Shaping a nanobody against a ParE toxin

The starting design is a nanobody modelled against one helical face of the ParE toxin from a parDE type II toxin-antitoxin system of Verrucomicrobiales. Residues are numbered sequentially along each chain, not by an antibody scheme. All structures and binding outcomes here are computed, not measured.

The target: MAFEVITHPEVLEELDEAMTYLQGRSLWSAERLLGEYDSHIAKITASPSGYHFVYREYRRINLKRFSYHVIYRVRDTSIYVIALAHDKRHPDYWKHHIQDEEQG

The starting design: QVQLQESGGGLVQPGGSLRLSCAASGSIDGFNRMGWYRQAPGKQREPVAISHKDIRNLYAEPVKGRFTISRDNAQNKVYLQMNSLKPEDTAVYYCWLFDPELYEYSWGQGTQVTVSS

Co-folded model of the target and the binder:
């Protein structure tokens, strides 16, 4: 059975912000970020437990050509994508995302 | 393998409008990223507009506010509405999609747009 991907709303805003920033330099760069994001979500789905933990049950996968990483966790048959973070952003910034998820 | 065919190009005066259409040979529901590229004589292809399934559309700076990309998943078509056309918009326009199963881009044969004063 394939895993269902559930994306935190803040991730969509983070992706939009990243694309807007990159598009100011080149639309090619924004298109490539979209492609890498999609590809890495597919990698997570194919191997949900294949990437290292960074905090409690949350795992991280780094994009290859961009200084961004995806934070996610696996619960039952679902993959929760909690953040798309720039590598230089404060490492704890996304943790308020998980307060909402852990409450719900 | 999905095949793409563009139409709607032609000769238009500056300030005019054209609507390009891209017909796909199969369903486009499974493709996250689709868009338009253009290539003017002697220049490299450049992206014009990108449609993503979940994210807002993206446009190259020279066309922002003048061009609009849209999808019709029921008819397996992608459109590019081009308004306020300028001579520098003259190019062959190519529709494309990224096929995640084949891990490659598909694009059509292109349609010529010529904007002349």
């Amino acid at each position: 059975m394939a895993f269902e991907v559930i994306t935190h709303p803040e991730v969509l805003e983070e992706l939009d912000e990243a694309m807007t920033y990159l598009q100011g330099r080149s639309l090619w760069s924004a298109e490539r970020l979209l492609g890498e994001y999609d590809s890495h979500i597919a990698k997570i789905t194919a191997s949900p437990s294949g990437y290292h933990f960074v905090y409690r049950e949350y795992r991280r996968i780094n994009l290859k050509r961009f200084s961004y990483h995806v934070i996610y966790r696996v619960r039952d048959t679902s993959i929760y994508v909690i953040a798309l973070a720039h590598d230089k952003r404060h490492p704890d910034y996304w943790k308020h995302h998980i307060q909402d998820e852990e409450q719900g | 393998q999905v095949q793409l065919q563009e139409s709607g190009g032609g000769l238009v005066q500056p300030g005019g409008s054209l609507r390009l259409s891209c017909a796909a040979s199969g369903s486009i529901d499974g493709f996250n990223r689709m868009g338009w590229y253009r290539q003017a004589p002697g220049k490299q292809r450049e992206p014009v507009a990108i449609s993503h399934k979940d994210i807002r559309n993206l446009y190259a700076e020279p066309v922002k506010g003048r061009f609009t990309i849209s999808r019709d998943n029921a008819q397996n078509k992608v459109y590019l509405q081009m308004n306020s056309l300028k001579p520098e918009d003259t190019a062959v326009y190519y529709c494309w999609l990224f096929d995640p199963e084949l891990y490659e881009y598909s694009w059509g044969q292109g349609t010529q747009v010529t904007v002349s004063s």

The binder's CDR2 loop lies across a largely hydrophobic stretch, with Ile50, His52, Ile55 and Leu58 together covering the target's Leu15, Met19, Leu27 and Leu34. Beside them, the binder's Arg56 forms a salt bridge with the target's Asp16. Framework residues Tyr37 and Pro47 rest against the target's Trp28, while CDR1 and CDR3 meet an acidic stretch around the target's Glu31 and Asp38. Every mutation below is in the binder, and each candidate is made from the running best, initially this design.

Might Arg33→Lys make this nanobody a weaker binder of the target? Not weaker; it is predicted to be far stronger. In CDR1, arginine forms salt bridges with the target's Glu31 and Asp38 and lies against Leu34 and Gly35. Lysine gives up Asp38, keeps the rest and adds a hydrogen bond to the backbone of Glu31. Elsewhere, the binder's Phe98 settles against the target's Gly35, and the binder's Asp54 reaches the target's Leu12, though it also nears the like-charged Asp38. Arginine's broad tip may be an awkward fit here, with a smaller side chain letting the surrounding loops seat better. This candidate becomes the running best.

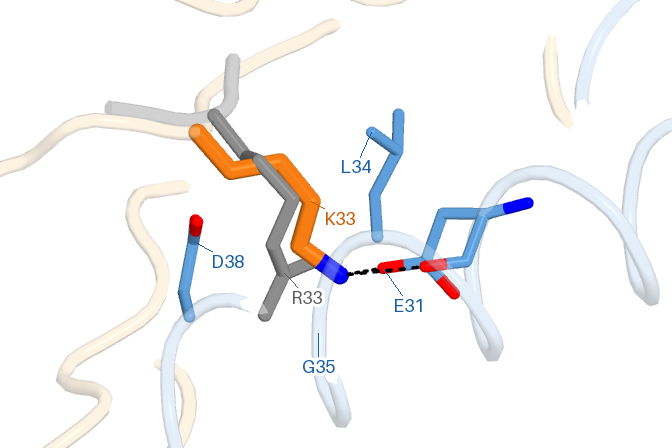
Arg33→Lys beside the target's Glu31, Leu34, Gly35 and Asp38, with the old side chain gray, the new one orange and target residues blue. Dashes in these pictures mark polar contacts in a single prediction; the description keeps to bonds found in a majority of the models.

Could you tell me whether Lys33→Val is likely to hurt the interaction? No, the predicted interaction stays about the same. Valine loses the bonds to the target's Glu31 and the contact with Gly35, touching only Leu34. The binder's Tyr37 picks up a hydrogen bond to Glu31, and its Asn32 replaces His52 in bonding to the target's Asp38. A positive charge at position 33 thus seems dispensable, perhaps because other residues can satisfy these acids. Lys33 stays.

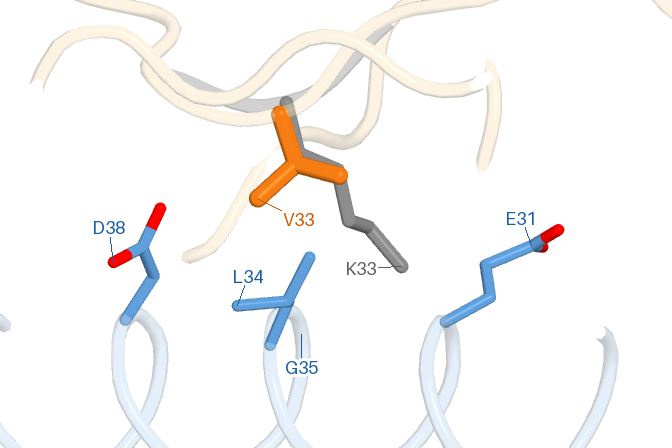
Lys33→Val beside the target's Glu31, Leu34, Gly35 and Asp38.

Assuming the Tyr59→Gly variant were built, would it beat the running best? Probably not; it is predicted to fall short. This CDR2 residue hydrogen-bonds to the target's Gln23 through its backbone, and glycine does so too, so the contacts do not explain the loss. One possibility is that glycine's flexibility loosens the stretch of chain that presents the bond. Tyr59 is retained.

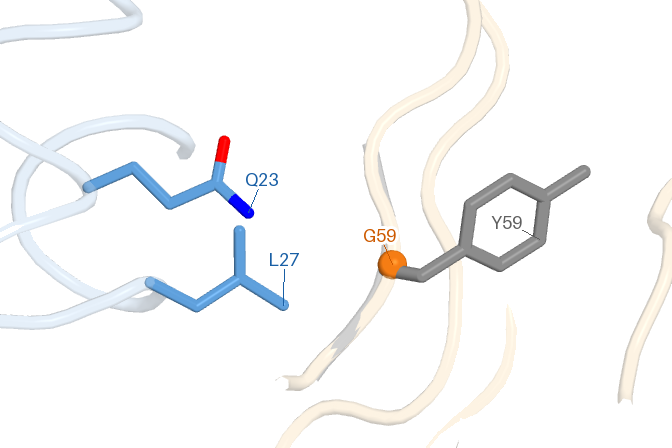
Tyr59→Gly near the target's Gln23 and Leu27.

What verdict would you give Tyr59→Leu? Neutral; computed binding is about flat. The backbone bond to the target's Gln23 again survives, and the binder's Tyr37 gains a hydrogen bond to the target's Glu31. Taken with the glycine result, this suggests that position 59 benefits from a substantial side chain but does not need an aromatic ring. The running best is unchanged.

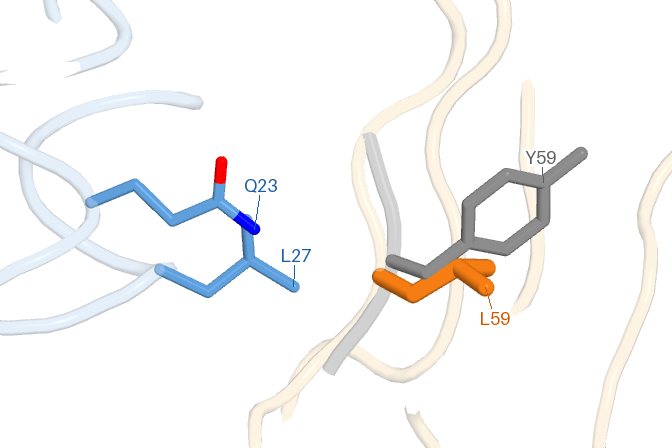
Tyr59→Leu near the target's Gln23 and Leu27.

Would Asp54→Leu leave the nanobody binding any differently from the running best? Yes, more strongly, by prediction. Aspartate at this CDR2 position touches the target's hydrophobic Leu12 and sits close to its negatively charged Asp38, both poor company for a carboxylate. Leucine removes that repulsion and nestles against the target's Leu12, Leu15 and Tyr37. The gain plausibly comes from both charge relief and added nonpolar burial, which this one swap cannot separate. Leu54 joins Lys33 in the running best.

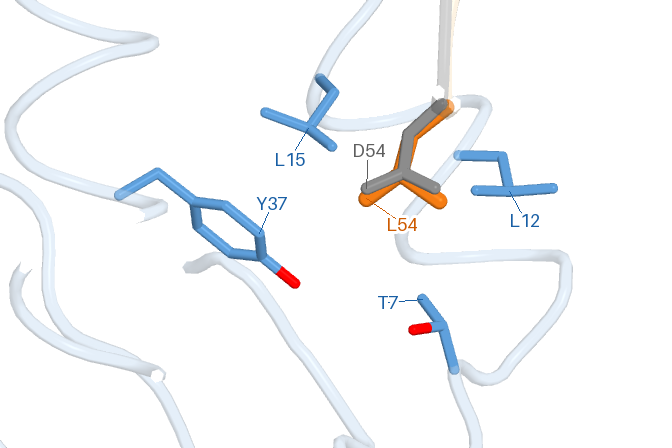
Asp54→Leu among the target's Thr7, Leu12, Leu15 and Tyr37.

Is Tyr59→Leu together with Pro100→Tyr harmful or helpful? Harmful, apparently, with a large predicted loss. Leu59 keeps the backbone bond to the target's Gln23. In CDR3, Pro100 rests on the target's Asp38 and makes a backbone hydrogen bond to Ser39; tyrosine touches Asp38 and Ala42 but loses that bond. The binder's Lys33 also leaves the target's Gly35, although its Asn32 gains a bond to Asp38. Since Leu59 alone was neutral in the earlier background, suspicion falls on Tyr100. Proline's compact, rigid ring may hold the loop in a shape that a bulky aromatic cannot. Neither mutation is kept.

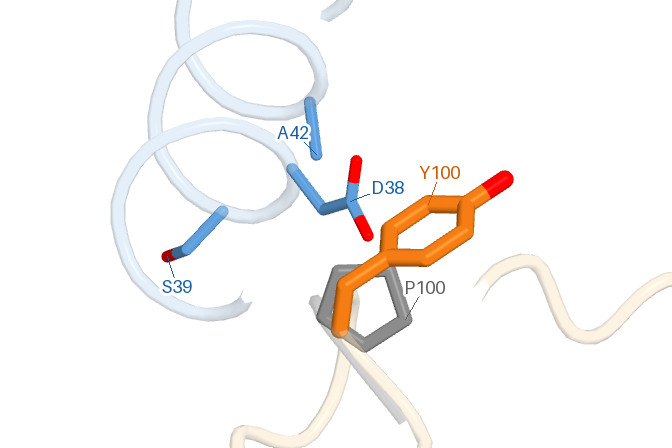
Pro100→Tyr beside the target's Asp38, Ser39 and Ala42.

I wonder whether Ile55→Val makes a weaker binder? Not weaker, just about equivalent in the model. Valine is a methylene group smaller, yet it reaches the same Leu15, Met19 and Leu34 on the target, and the binder's Asn32 gains a hydrogen bond to the target's Asp38. Either branched hydrophobic residue appears to cover this patch adequately. The running best keeps Ile55.

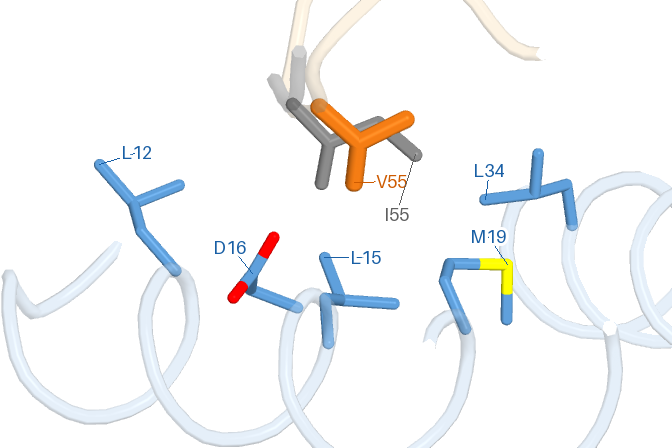
Ile55→Val among the target's Leu12, Leu15, Asp16, Met19 and Leu34.

Is Trp96→Lys likely to hurt the interaction with the target? No, it is expected to stay much the same. At the base of CDR3, tryptophan lies against the target's Glu31, and lysine turns this into a salt bridge. The binder's Asn32 and Tyr37 gain contacts, but its Tyr105 loses a hydrogen bond to Glu31, its Ile50 leaves the target's Leu27, and its Pro100 loses the bond to Ser39. Gains and losses may simply cancel. Trp96 remains.

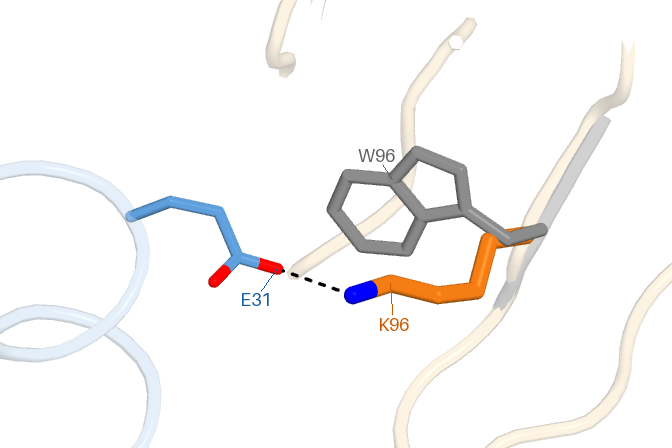
Trp96→Lys beside the target's Glu31.

If the Asn57→Thr variant were built, would it beat the running best? Probably not; the two are predicted to be about even. Although its CDR2 neighbours Arg56 and Leu58 both engage the target, position 57 makes no lasting contact with either side chain. Exchanging one small polar residue for another here has little to act on, and the mutation is not adopted.

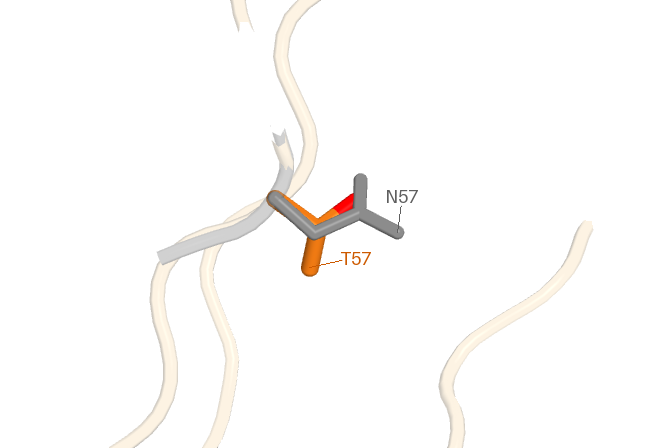
Asn57→Thr, with no target residue close enough to be drawn.

What is the verdict on Pro100→Glu combined with Tyr105→Glu? Unfavourable; predicted binding drops sharply. Glu100 gives up proline's contacts with the target's Asp38 and Ser39 and puts a negative charge near Asp38. Tyr105 touches and hydrogen-bonds to the target's Glu31, whereas Glu105 holds no steady contact. The binder's Lys33 and Phe98 also lose packing around the target's Leu34 and Gly35. Adding acids opposite an acidic surface probably pushes CDR3 away, though the blame cannot be divided between the two mutations. Both are discarded.

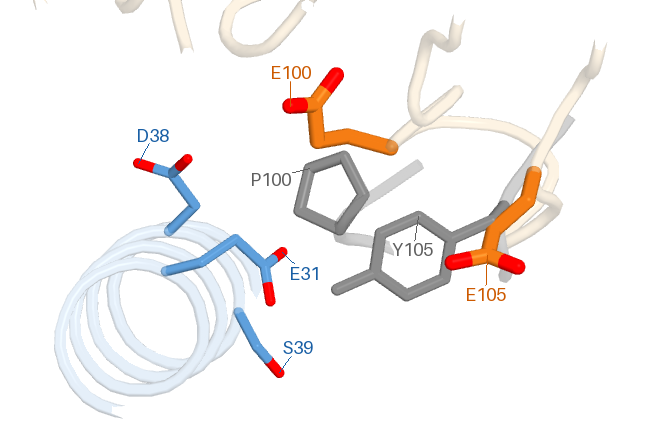
Pro100→Glu and Tyr105→Glu near the target's Glu31, Asp38 and Ser39.

Would Lys33→Leu together with Ile55→Val change how the nanobody binds? Yes, it is predicted to bind more strongly. Leu33 drops lysine's bonds to the target's Glu31 and its contact with Gly35, keeping Leu34, while Val55 preserves the contacts of isoleucine. The binder's Tyr37 now touches the target's Glu31 and hydrogen-bonds to Trp28, and the binder's Pro100 loses its bond to Ser39. Val55 alone was neutral, which points to Leu33 or to the pairing, since Leu33 is not tested alone. Leucine may offer the target's Leu34 a fuller nonpolar surface than valine did at position 33, without the cost of burying a charge. The running best now carries Leu33, Leu54 and Val55.

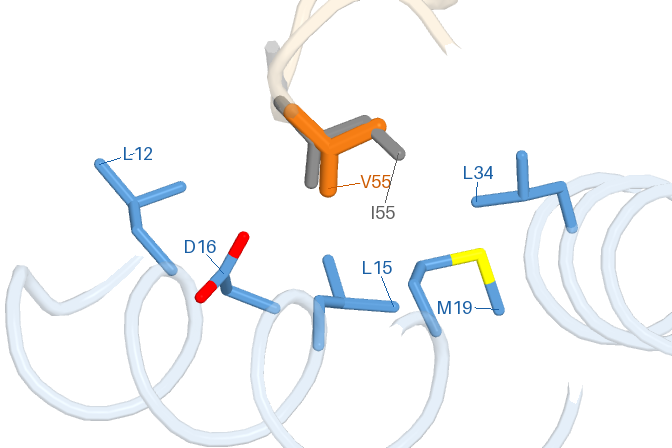
Ile55→Val shown with the target's Leu12, Leu15, Asp16, Met19 and Leu34.

Is Tyr103→Asp harmful or helpful? Neither, according to the prediction. In CDR3, tyrosine leans on the target's Ser39, and aspartate hydrogen-bonds to it instead, apparently an even trade. An added acid is therefore not costly everywhere in this loop, perhaps because this one finds a hydroxyl partner. Tyr103 stays.

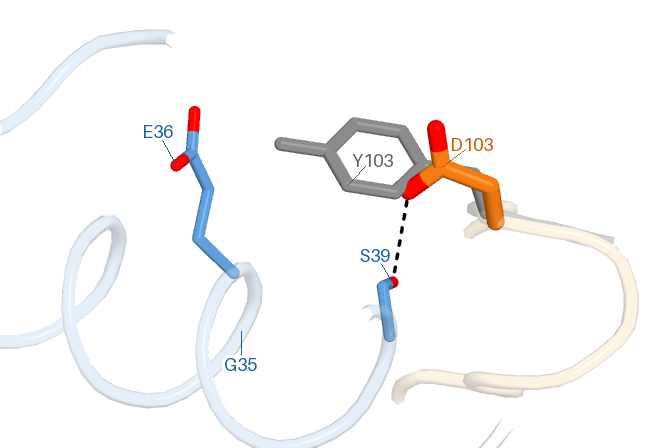
Tyr103→Asp near the target's Gly35, Glu36 and Ser39.

Might Gly30→Glu weaken the binder? No, the modelled binding is roughly equivalent. Neither residue at this CDR1 position makes steady contact with the target, so the new charge is presumably too distant to feel the acidic surface. The running best stands.

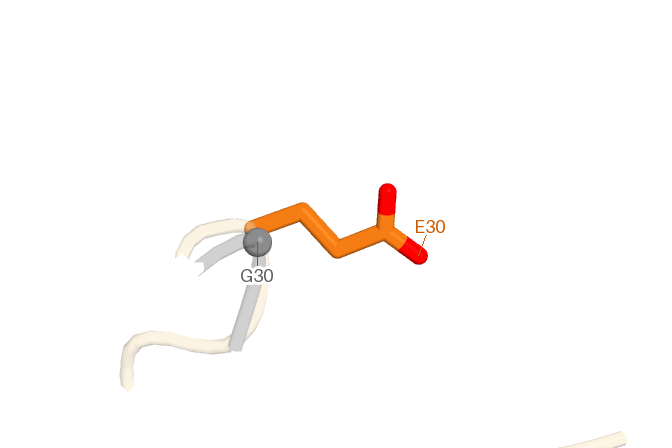
Gly30→Glu, with no target residue near enough to show.

Could you say whether Glu101→Val is likely to hurt the interaction? No, it is predicted to stay about the same. Both side chains at this CDR3 position only graze the target's Ala42, leaving little for a hydrophobic residue to bury. The hydrogen bond from the binder's Tyr37 to the target's Trp28 disappears without evident cost. Glu101 is retained.

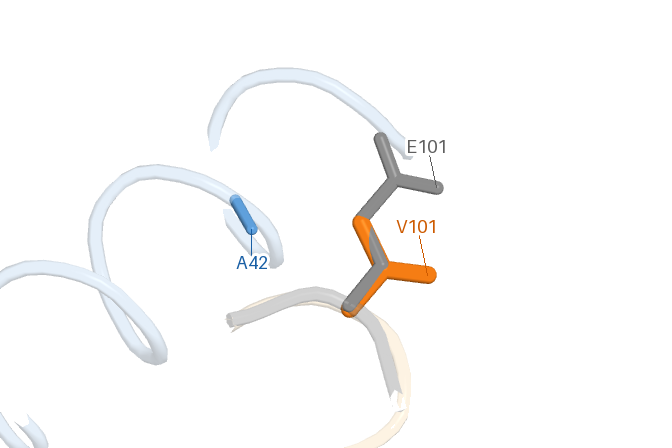
Glu101→Val beside the target's Ala42.

Assuming a variant with both Glu101→Val and Tyr103→Asp were built, would it beat the running best? Probably not; they are computed to be about level. As they do separately, Val101 brushes the target's Ala42 and Asp103 bonds to Ser39. The binder's Pro100 regains its bond to Ser39, while its Tyr37 loses the bond to Trp28 and its Leu58 slips off the target's Gln23. These neutral mutations reveal no joint benefit, and neither is carried forward.

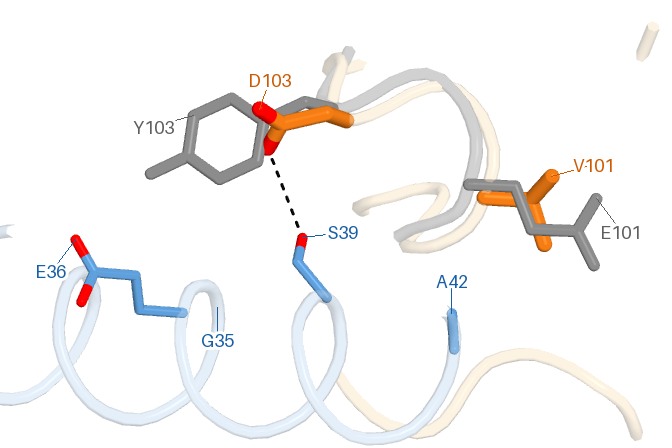
Glu101→Val and Tyr103→Asp near the target's Gly35, Glu36, Ser39 and Ala42.

What verdict would you give Asp29→Ser? Neutral; predicted binding hardly moves. Neither side chain at this CDR1 position engages the target, and the binder's Tyr37 again loses its bond to the target's Trp28 without apparent penalty. Removing an acid seems to bring little when it lies away from the interface. Asp29 remains.

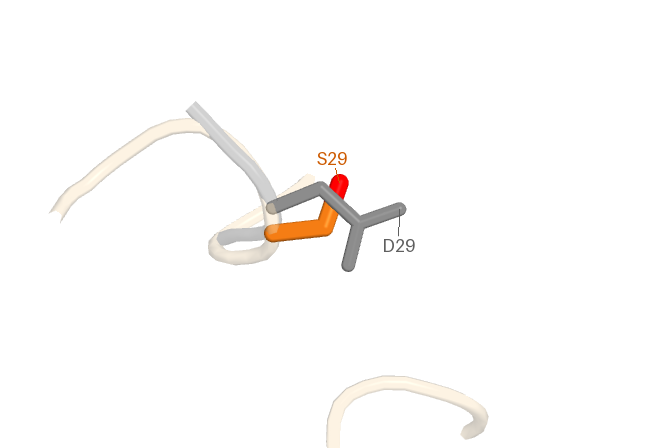
Asp29→Ser, with no target residue within drawing distance.

Would Met34→Leu leave the nanobody binding any differently? No, essentially no differently in the model. The binder's residue 34 has no lasting target contact in either form and typically points into the nanobody's core, where leucine is a conservative substitute. The binder's Asn32 stops packing against the target's Asp38, and its Tyr37 loses the bond to Trp28, neither to much effect. Met34 stays.

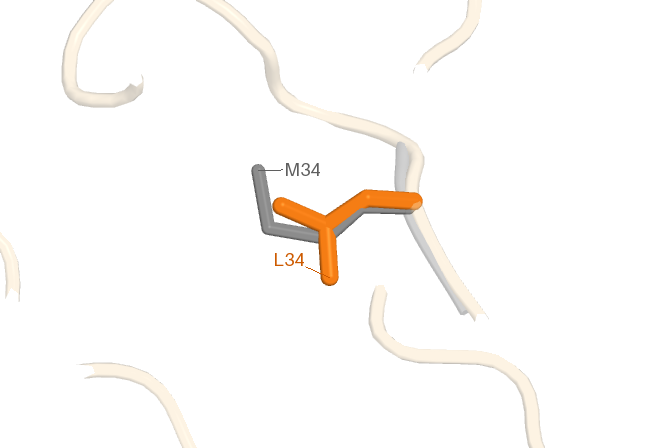
Met34→Leu in the binder, with no target residue close enough to appear.

Is Asn57→Pro harmful or helpful? Neither, by prediction. Like asparagine and threonine, proline makes no steady contact with the target here. It restricts the backbone, yet the neighbouring contacts survive, suggesting that this part of CDR2 can accommodate it. The running best is unchanged.

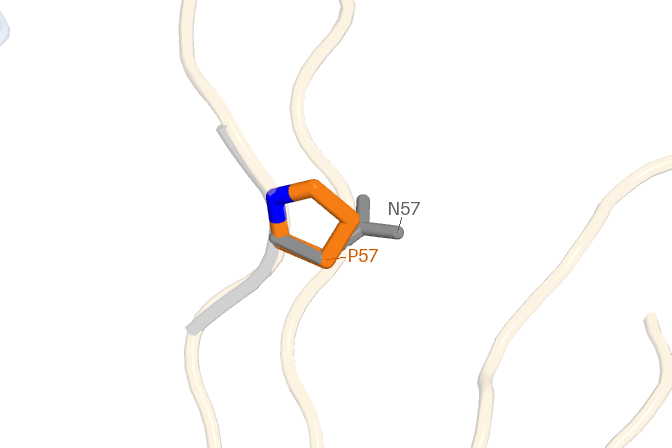
Asn57→Pro, with no target residue nearby to draw.

I wonder whether Phe98→Tyr makes a weaker binder of the target? Not weaker, just equivalent in predicted strength. Both rings in CDR3 lie against the target's Gly35, whose lack of a side chain leaves room for them. Tyrosine adds a hydrogen bond to the target's Ser39, and the binder's Pro100 also engages Ser39. Such bonds may do little more than replace bonds to water. Phe98 is kept.

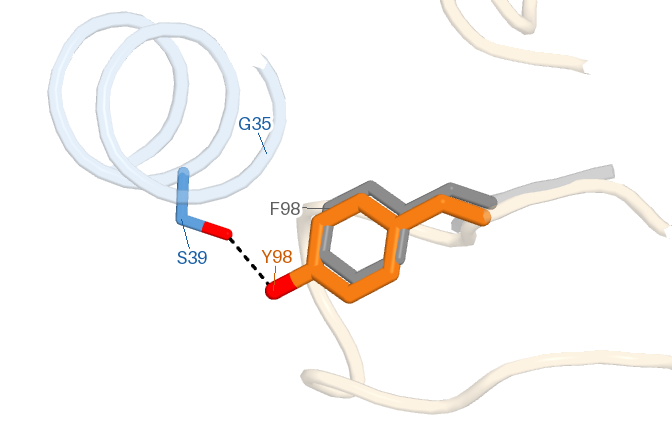
Phe98→Tyr beside the target's Gly35 and Ser39.

The best design overall carries Arg33→Leu, Asp54→Leu and Ile55→Val. It is predicted to bind far better than the starting design, and its interface is modelled with confidence.

Its sequence: QVQLQESGGGLVQPGGSLRLSCAASGSIDGFNLMGWYRQAPGKQREPVAISHKLVRNLYAEPVKGRFTISRDNAQNKVYLQMNSLKPEDTAVYYCWLFDPELYEYSWGQGTQVTVSS

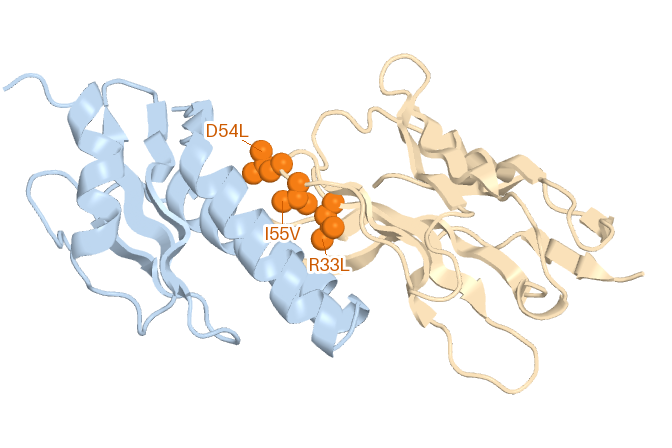
The whole final complex, with the target pale blue, the binder pale orange and the side chains that differ from the start as orange spheres.

Against this target, the predictions favor nonpolar cover for its Leu12, Leu15, Met19 and Leu34. The binder supplies this with leucine at 54, valine or isoleucine at 55, and leucine at 33, where lysine and valine also serve and arginine appears least suitable. The binder's Pro47, Ile50 and Leu58 extend the cover over the target's Leu27, and its Arg56 pairs with the target's Asp16, though these positions were never varied.

Around the target's Glu31 and Asp38, the favored design uses neutral partners, namely the binder's Asn32, Tyr37, His52, Trp96 and Tyr105, and extra salt bridges show no clear predicted advantage. The predictions also favor proline at binder position 100, tyrosine or leucine at 59, and either tested aromatic ring at 98, while 29, 30, 34, 57, 101 and 103 tolerate the substitutions tried. They argue against glycine at 59, a bulky replacement for Pro100, and acidic side chains placed close to the target's Glu31 or Asp38.